The target was the putative restriction endonuclease domain-containing protein from Oscillatoriales.

Target sequence: MEAAKPVYLTVEEYFALEKEAEFRHEYFHGEIFAMSGTTIRHNIITQNITFALRQRLRGGSCRVVMENVRLNVETDFHYTYPDVMVTCDERDRGDAGYTINYPVLIVEVLSDSTEAYDRGKKASQYRRISTLQAHVLVSQSECSVELFSRTQTSNWMLTELSTPDSILNLSCLNLEIPLTEIYEAIEFG

Starting minibinder sequence: SEEEERERRAEALGWLNLAIQMGGNAELFMKIFRKRNPEPEDARAVLEMAKELLREVEASPEADTPEGRRAIKMLKAMIEAARKALEELAQ

Modelled complex:
């Protein structure tokens, strides 16, 4: 069997697909990648993070969005669906659109099927987003949260949090979240 | 030629992979496929490969899973789309 020759979609074709599709697709340079559904465990962790962020950001200028909201990683070339995003940019304040363009925080809850991609190429592309200040990877299988923070010199610093009493410090948003809140109702085997 | 057949098969596989990713949206698939001005032989290659895959999925234990049922639905939509494209290209 010959190797497949990819059929590349234009971004307009991709957007049309996403309006009608039964499930979401990430887009990278003309190729689409179907996203699988998430487990109950994944969903609970995502809810915990979203709730913790909303509670702390209520009444301010920042907006928290979760699942099924598209991220413009690179206009016309790269679109994804992060588990949770925070945007504080007025250009993202409209409510009729489907896409966040100016995130300050991206959170991914890792799954076995996507972990390598989430840690590798996708993560490096996110760090090129000029507004992004923090990128957080949350494990489902153990108490482990990795925080990548943009420094004042525009480099990135990794902070690893591996105990329940650890605190996720999101200085870009002037807030802290204990890992006990992130992992509420989650048990590790 | 042998090279032309290999290229046509590679392109047909690309279309099938795209259709799988699209979850069986036959209308959008047809819109994109037609826009690329395919030759009748290209449409025929997609049709024959979709039929072969459909037979394989229907014969497998996975046919009775949610994933298999979606694949069967999508492949049937692909077959119908490709058949319709062949009829229009024969005009």
């Amino acid at each position: 069997m010959e190797a497949a020759k990819p059929v590349y979609l234009t971004v307009e074709e991709y957007f049309a697909l996403e309006k009608e599709a039964e499930f979401r697709h990430e887009y990278f340079h003309g190729e689409i990648f179907a996203m699988s559904g998430t487990t109950i465990r994944h969903n609970i962790i995502t809810q915990n993070i979203t709730f913790a962020l909303r509670q702390r950001l209520r009444g301010g200028s920042c907006r928290v969005v979760m699942e099924n909201v598209r991220l413009n990683v690179e206009t016309d070339f790269h679109y994804t669906y992060p588990d949770v995003m925070v945007t504080c940019d007025e250009r993202d304040r409209g409510d009729a659109g489907y896409t966040i363009n100016y995130p300050v925080l991206i959170v991914e809850v890792l799954s076995d099927s996507t972990e390598a991609y989430d840690r590798g190429k996708k993560a490096s592309q996110y760090r090129r987003i000029s507004t992004l200040q923090a990128h957080v990877l949350v494990s489902q299988s153990e108490c482990s949260v990795e925080l990548f923070s943009r420094t004042q010199t525009s480099n990135w610093m990794l902070t690893e949090l591996s105990t329940p009493d650890s605190i996720l410090n999101l200085s870009c948003l002037n807030l802290e979240i204990p890992l006990t809140e992130i992992y509420e109702a989650i048990e590790f085997g | 030629s042998e090279e032309e057949e290999r290229e046509r098969r590679a392109e047909a596989l690309g279309w099938l992979n795209l259709a799988i990713q699209m979850g069986g949206n036959a209308e959008l698939f047809m819109k994109i496929f037609r826009k690329r001005n395919p030759e009748p032989e290209d449409a025929r290659a997609v049709l024959e490969m979709a039929k072969e895959l459909l037979r394989e999925v229907e014969a497998s234990p996975e046919a009775d899973t949610p994933e298999g049922r979606r694949a069967i639905k999508m492949l049937k939509a692909m077959i119908e789309a490709a058949r319709k494209a062949l009829e229009e290209l024969a005009q």

All structures and binding outcomes described here were predicted computationally rather than measured.

The first variant carried Arg6→Glu in the binder's first helix, where arginine lay against Glu2 in a target loop. The modelled interaction was essentially unchanged, and the starting design remained the baseline. Glutamate still touched Glu2 despite their like charges, suggesting that charge mattered little at this contact.

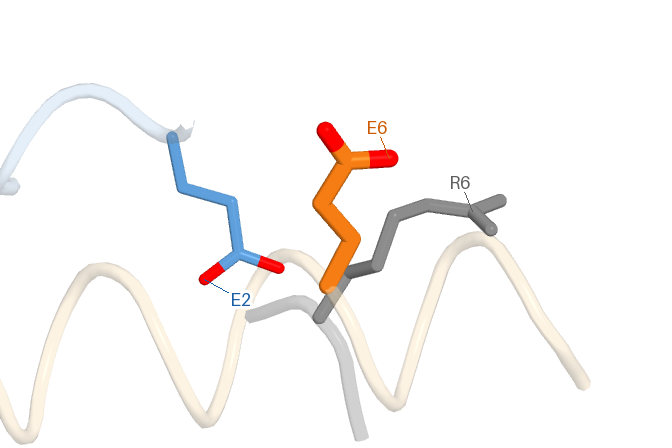
Arg6→Glu beside target Glu2, with the old side chain in gray, the new one in orange and the target residue in blue. The close-ups each come from a single predicted structure, whose polar contacts are dashed; a bond that most other predictions lack is treated as absent in the text.

Glu7→Gln + Arg9→Lys altered two salt bridges from the first helix: Glu7 paired with target Lys5, and Arg9 with target Glu2. Predicted binding held about level, so neither change was kept. Neither new residue maintained a target contact, which implied that these two bridges contributed little.

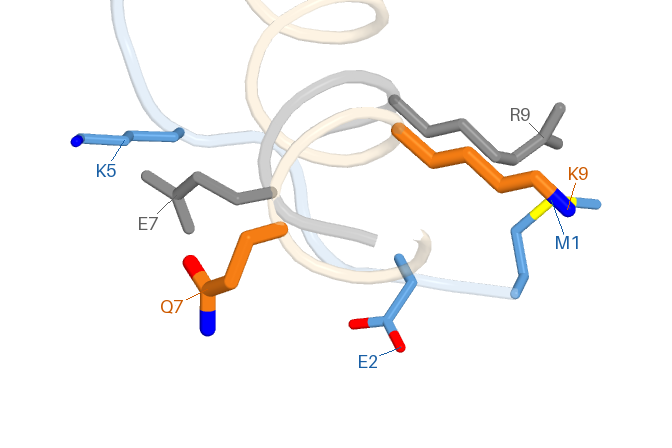
Glu7→Gln + Arg9→Lys with target Met1, Glu2 and Lys5.

In the binder's second helix, Arg36→Ser replaced a residue that hydrogen-bonded to the backbone of target Tyr8 and formed a salt bridge with Glu13 on a target helix. The modelled interaction became far weaker, and the change was dropped. No reliable bound arrangement emerged. Serine was probably too short to reach the partners that arginine had engaged.

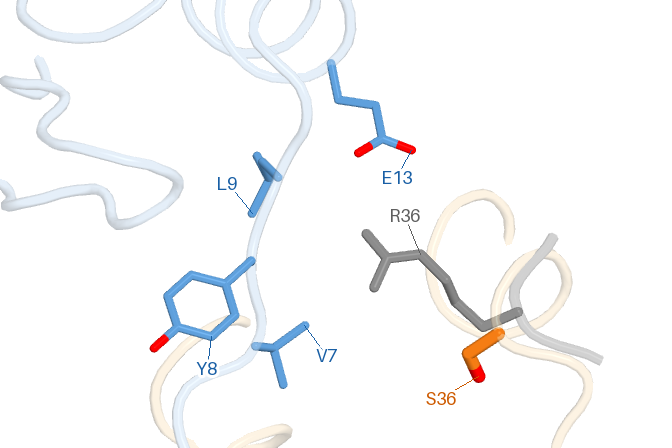
Arg36→Ser with target Val7, Tyr8, Leu9 and Glu13.

Gly14→Arg + Arg36→Gln changed that same partner of target Tyr8 and Glu13, along with a first-helix glycine that grazed target Ala4, Lys5 and Val7. The pair was predicted to weaken binding greatly, and the baseline stood. Again the binder could not be placed with confidence. Crowding at position 14 and lost contacts at position 36 were both plausible causes, but this variant could not separate them.

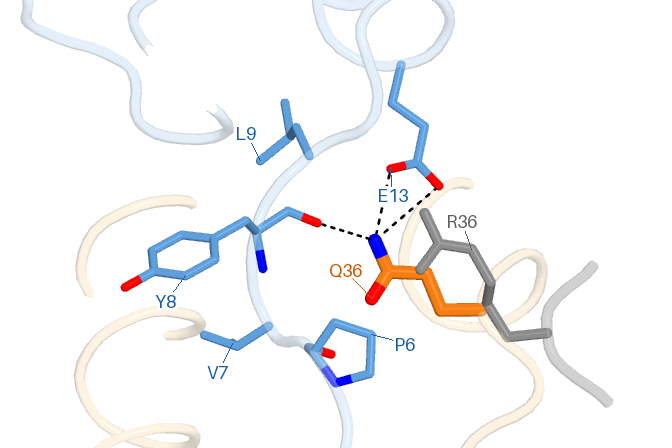
Arg36→Gln with target Pro6, Val7, Tyr8, Leu9 and Glu13.

Ala10→Ile enlarged a first-helix residue whose backbone hydrogen-bonded to that of target Lys5. It made little difference to predicted binding and was not retained. Isoleucine preserved the bond and packed against target Ala4 and Lys5, while binder Leu28 lost contact with target Ala16. The extra packing apparently brought no net benefit.

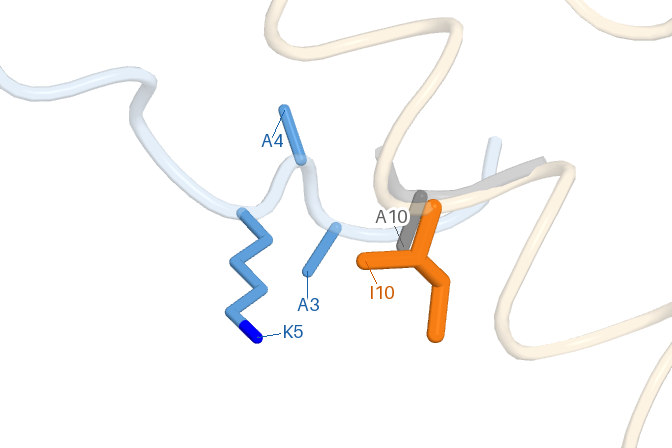
Ala10→Ile with target Ala3, Ala4 and Lys5.

Ala10→Glu put a charge on the same backbone partner of target Lys5. The modelled interaction again stayed about the same, leaving alanine in the baseline. Glutamate touched target Glu2, and the bond to Lys5 survived. A bond between main-chain atoms can accommodate different side chains, which probably explained the tolerance.

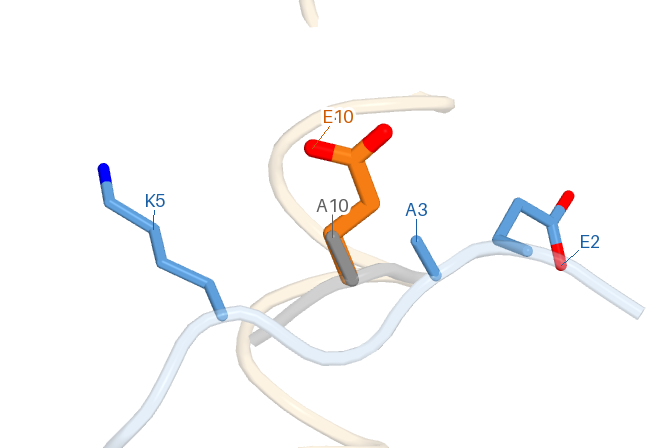
Ala10→Glu with target Glu2, Ala3 and Lys5.

Met49→Glu + Leu75→Ala changed residues in the binder's third and fourth helices, neither in sustained contact with the target. The modelled interaction got stronger, and this variant became the baseline. The new residues made no lasting target contacts either. Elsewhere, binder Leu28 exchanged target Ala16 for Glu20, binder Lys31 formed a salt bridge with that glutamate, and binder Ile32 lost contact with target Glu13. The pair may have altered how the second helix sat, although neither change could be credited alone.

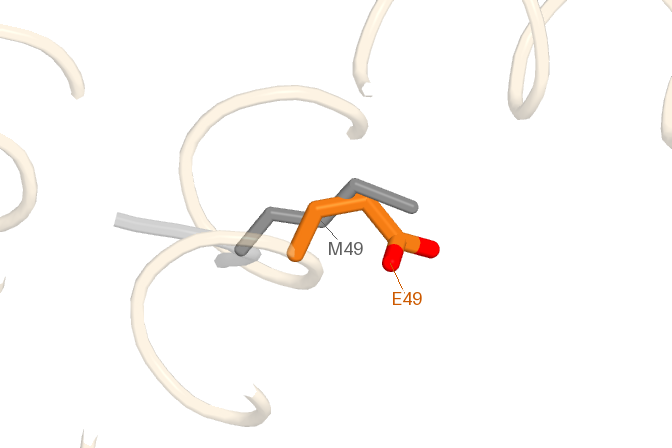
Met49→Glu, with no target residue near enough to be drawn.

Ala10→Leu + Ile32→Lys combined a change at the backbone partner of target Lys5 with one in the second helix, where isoleucine rested on target Leu9. Predicted binding weakened sharply, and both were discarded. Yet Leu10 kept the backbone bond and touched target Glu2, while Lys32 packed against target Leu9 and Glu13, formed a salt bridge with the latter and hydrogen-bonded to the backbone of target Tyr8. These contacts did not explain the loss. Partly burying a charge may have cost more than the new bonds returned, but the lysine was never tested alone.

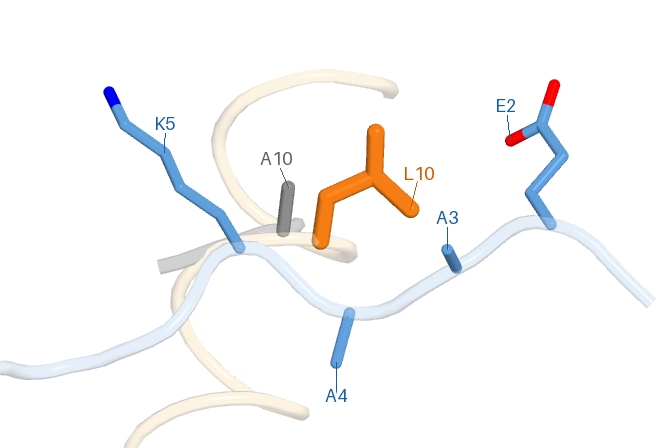
Ala10→Leu with target Glu2, Ala3, Ala4 and Lys5.

Asn17→Lys replaced a first-helix residue that only brushed target Ala4. The modelled interaction was much as before, and the baseline was retained. Lysine made an equally faint contact with target Glu31, so neither side chain seemed engaged enough to matter.

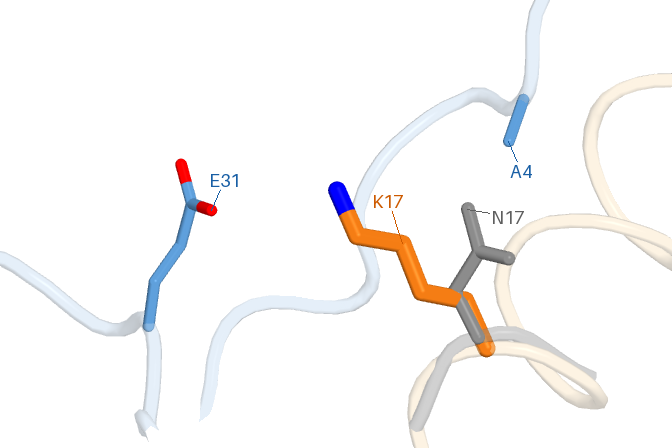
Asn17→Lys with target Ala4 and Glu31.

Arg6→Met removed the charge from the first-helix residue lying against target Glu2. Predicted binding showed no clear shift, and arginine stayed. Methionine also rested on Glu2. Positive, negative and neutral side chains had now performed similarly here, consistent with an undemanding contact.

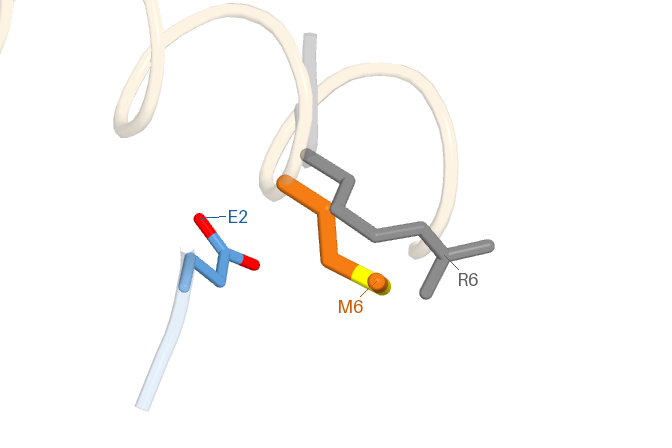
Arg6→Met with target Glu2.

Asp42→His altered a third-helix position with no persistent target contact. The change was predicted to strengthen binding and joined the baseline. Histidine likewise had no regular partner on the target, but binder Leu13, Leu28 and Ile32 gained contacts with target Met1, Ala16 and Glu13, respectively. Binder Glu7 lost its bridge to target Lys5, and binder Leu28 and Lys31 both released target Glu20. The benefit was presumably indirect, and these exchanges offered no clear cause.

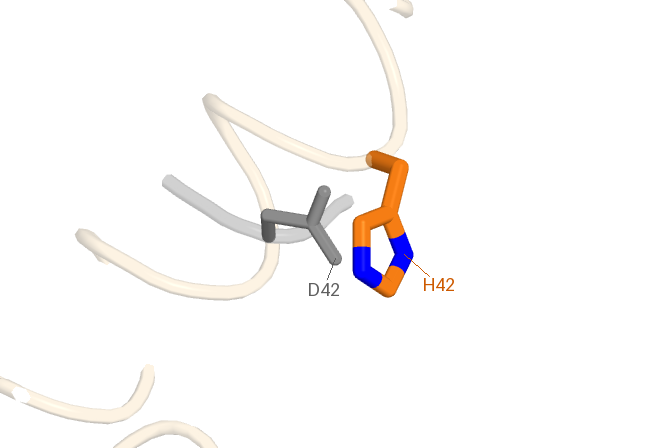
Asp42→His, with no target residue within drawing range.

Glu11→Gln neutralized a first-helix residue that formed a salt bridge with target Lys5. The modelled interaction remained comparable, so the change was not carried forward. Glutamine only skimmed Lys5, suggesting that this bridge, too, was dispensable.

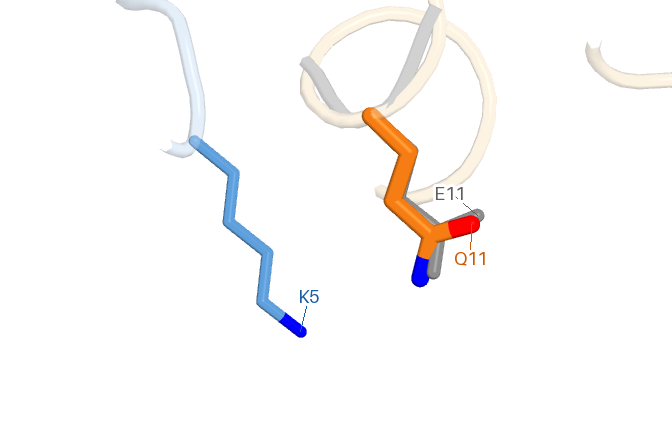
Glu11→Gln with target Lys5.

Phe29→His exchanged aromatic rings in the second helix, where phenylalanine had no consistent target contact. Predicted binding grew stronger, making this the new baseline. Histidine packed against Leu17 on the target helix. Binder Trp15 gained target Leu9, while binder Met22 gained target Ala21 and a backbone hydrogen bond with target Glu22. In exchange, binder Leu18 and Leu28 lost target Val7 and Ala16, and binder Gln21 lost its bond to the backbone of target Ala34. The smaller, more polar ring may have let the binder settle more favorably against the target helix.

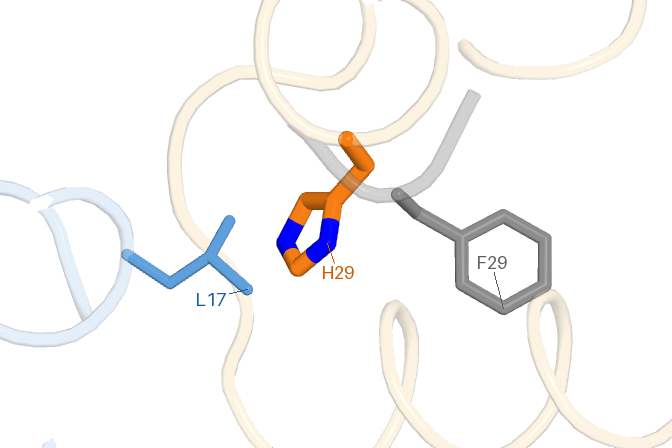
Phe29→His with target Leu17.

Gly14→His added a ring where the first helix passed lightly over target Ala4, Lys5 and Val7. The modelled interaction got weaker, and glycine was kept. Histidine packed against target Pro6 and Val7 and hydrogen-bonded to the Val7 backbone, while binder Leu28 regained target Ala16. However, binder Ala10 lost its backbone bond with target Lys5, and binder Leu13 lost target Ala4. The added bulk probably displaced the target loop, a reading compatible with the earlier variant containing Arg14.

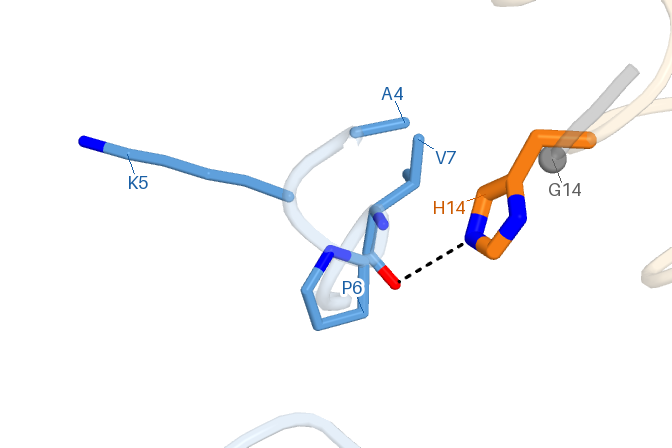
Gly14→His with target Ala4, Lys5, Pro6 and Val7.

Arg36→Trp placed a large, neutral residue at the second-helix position bonded to target Glu13 and the Tyr8 backbone. Predicted binding was about equal to that of the baseline, which stayed in place. Tryptophan packed against and hydrogen-bonded to Glu13, binder Lys35 formed a salt bridge with that glutamate, and binder Leu28 picked up target Ala16. Unlike serine, tryptophan apparently had enough reach to hold this site while a neighbor supplied the charge.

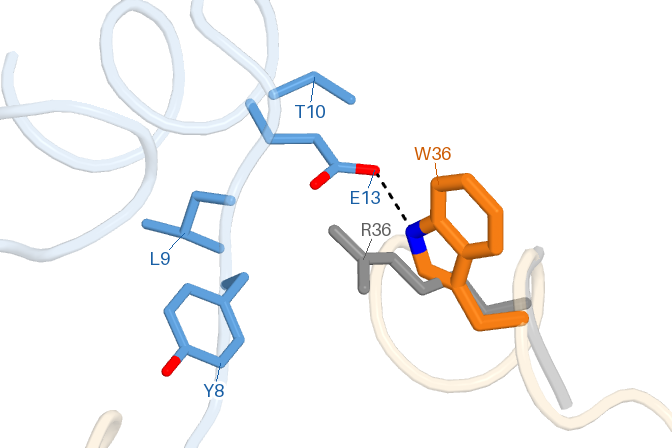
Arg36→Trp with target Tyr8, Leu9, Thr10 and Glu13.

The best design overall carried Phe29→His + Asp42→His + Met49→Glu + Leu75→Ala. Its modelled interaction was far stronger than that of the starting design, and its interface was predicted with confidence.

Final sequence: SEEEERERRAEALGWLNLAIQMGGNAELHMKIFRKRNPEPEHARAVLEEAKELLREVEASPEADTPEGRRAIKMAKAMIEAARKALEELAQ

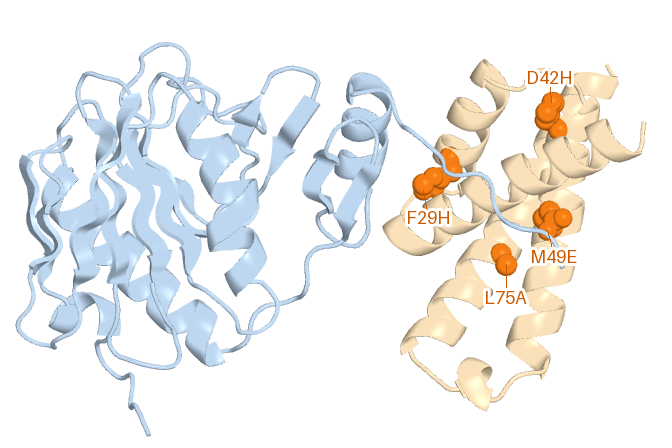
The final complex, with the target in pale blue, the binder in pale orange and the side chains that differ from the start as orange spheres.

The predictions favored an interface carried by the binder's first two helices, with largely nonpolar side chains covering a hydrophobic patch. Binder Trp15 and Leu18 together covered target Val7, Leu9 and Ile32, with binder Gln21 also on Ile32. Binder Met22 lay among target Leu17, Glu18, Ala21, His25 and Ile32 and bonded to the Glu22 backbone, while Arg70 in the binder's fourth helix touched target Phe23. None of those binder positions was varied. Binder Leu28, His29 and Ile32 converged on target Leu17, with histidine preferred to phenylalanine at 29.

The predictions also favored a long hydrogen-bond donor at binder position 36, arginine or tryptophan, to reach target Glu13, and glycine at 14, which appeared to leave room for the backbone bond between binder position 10 and target Lys5. Away from the interface, they favored His42 and the combination of Glu49 with Ala75, whereas adjusting charges near target Glu2 and Lys5 achieved little. They argued against a short side chain at 36, bulk at 14, and leucine at 10 combined with lysine at 32, even though the latter two choices created new contacts.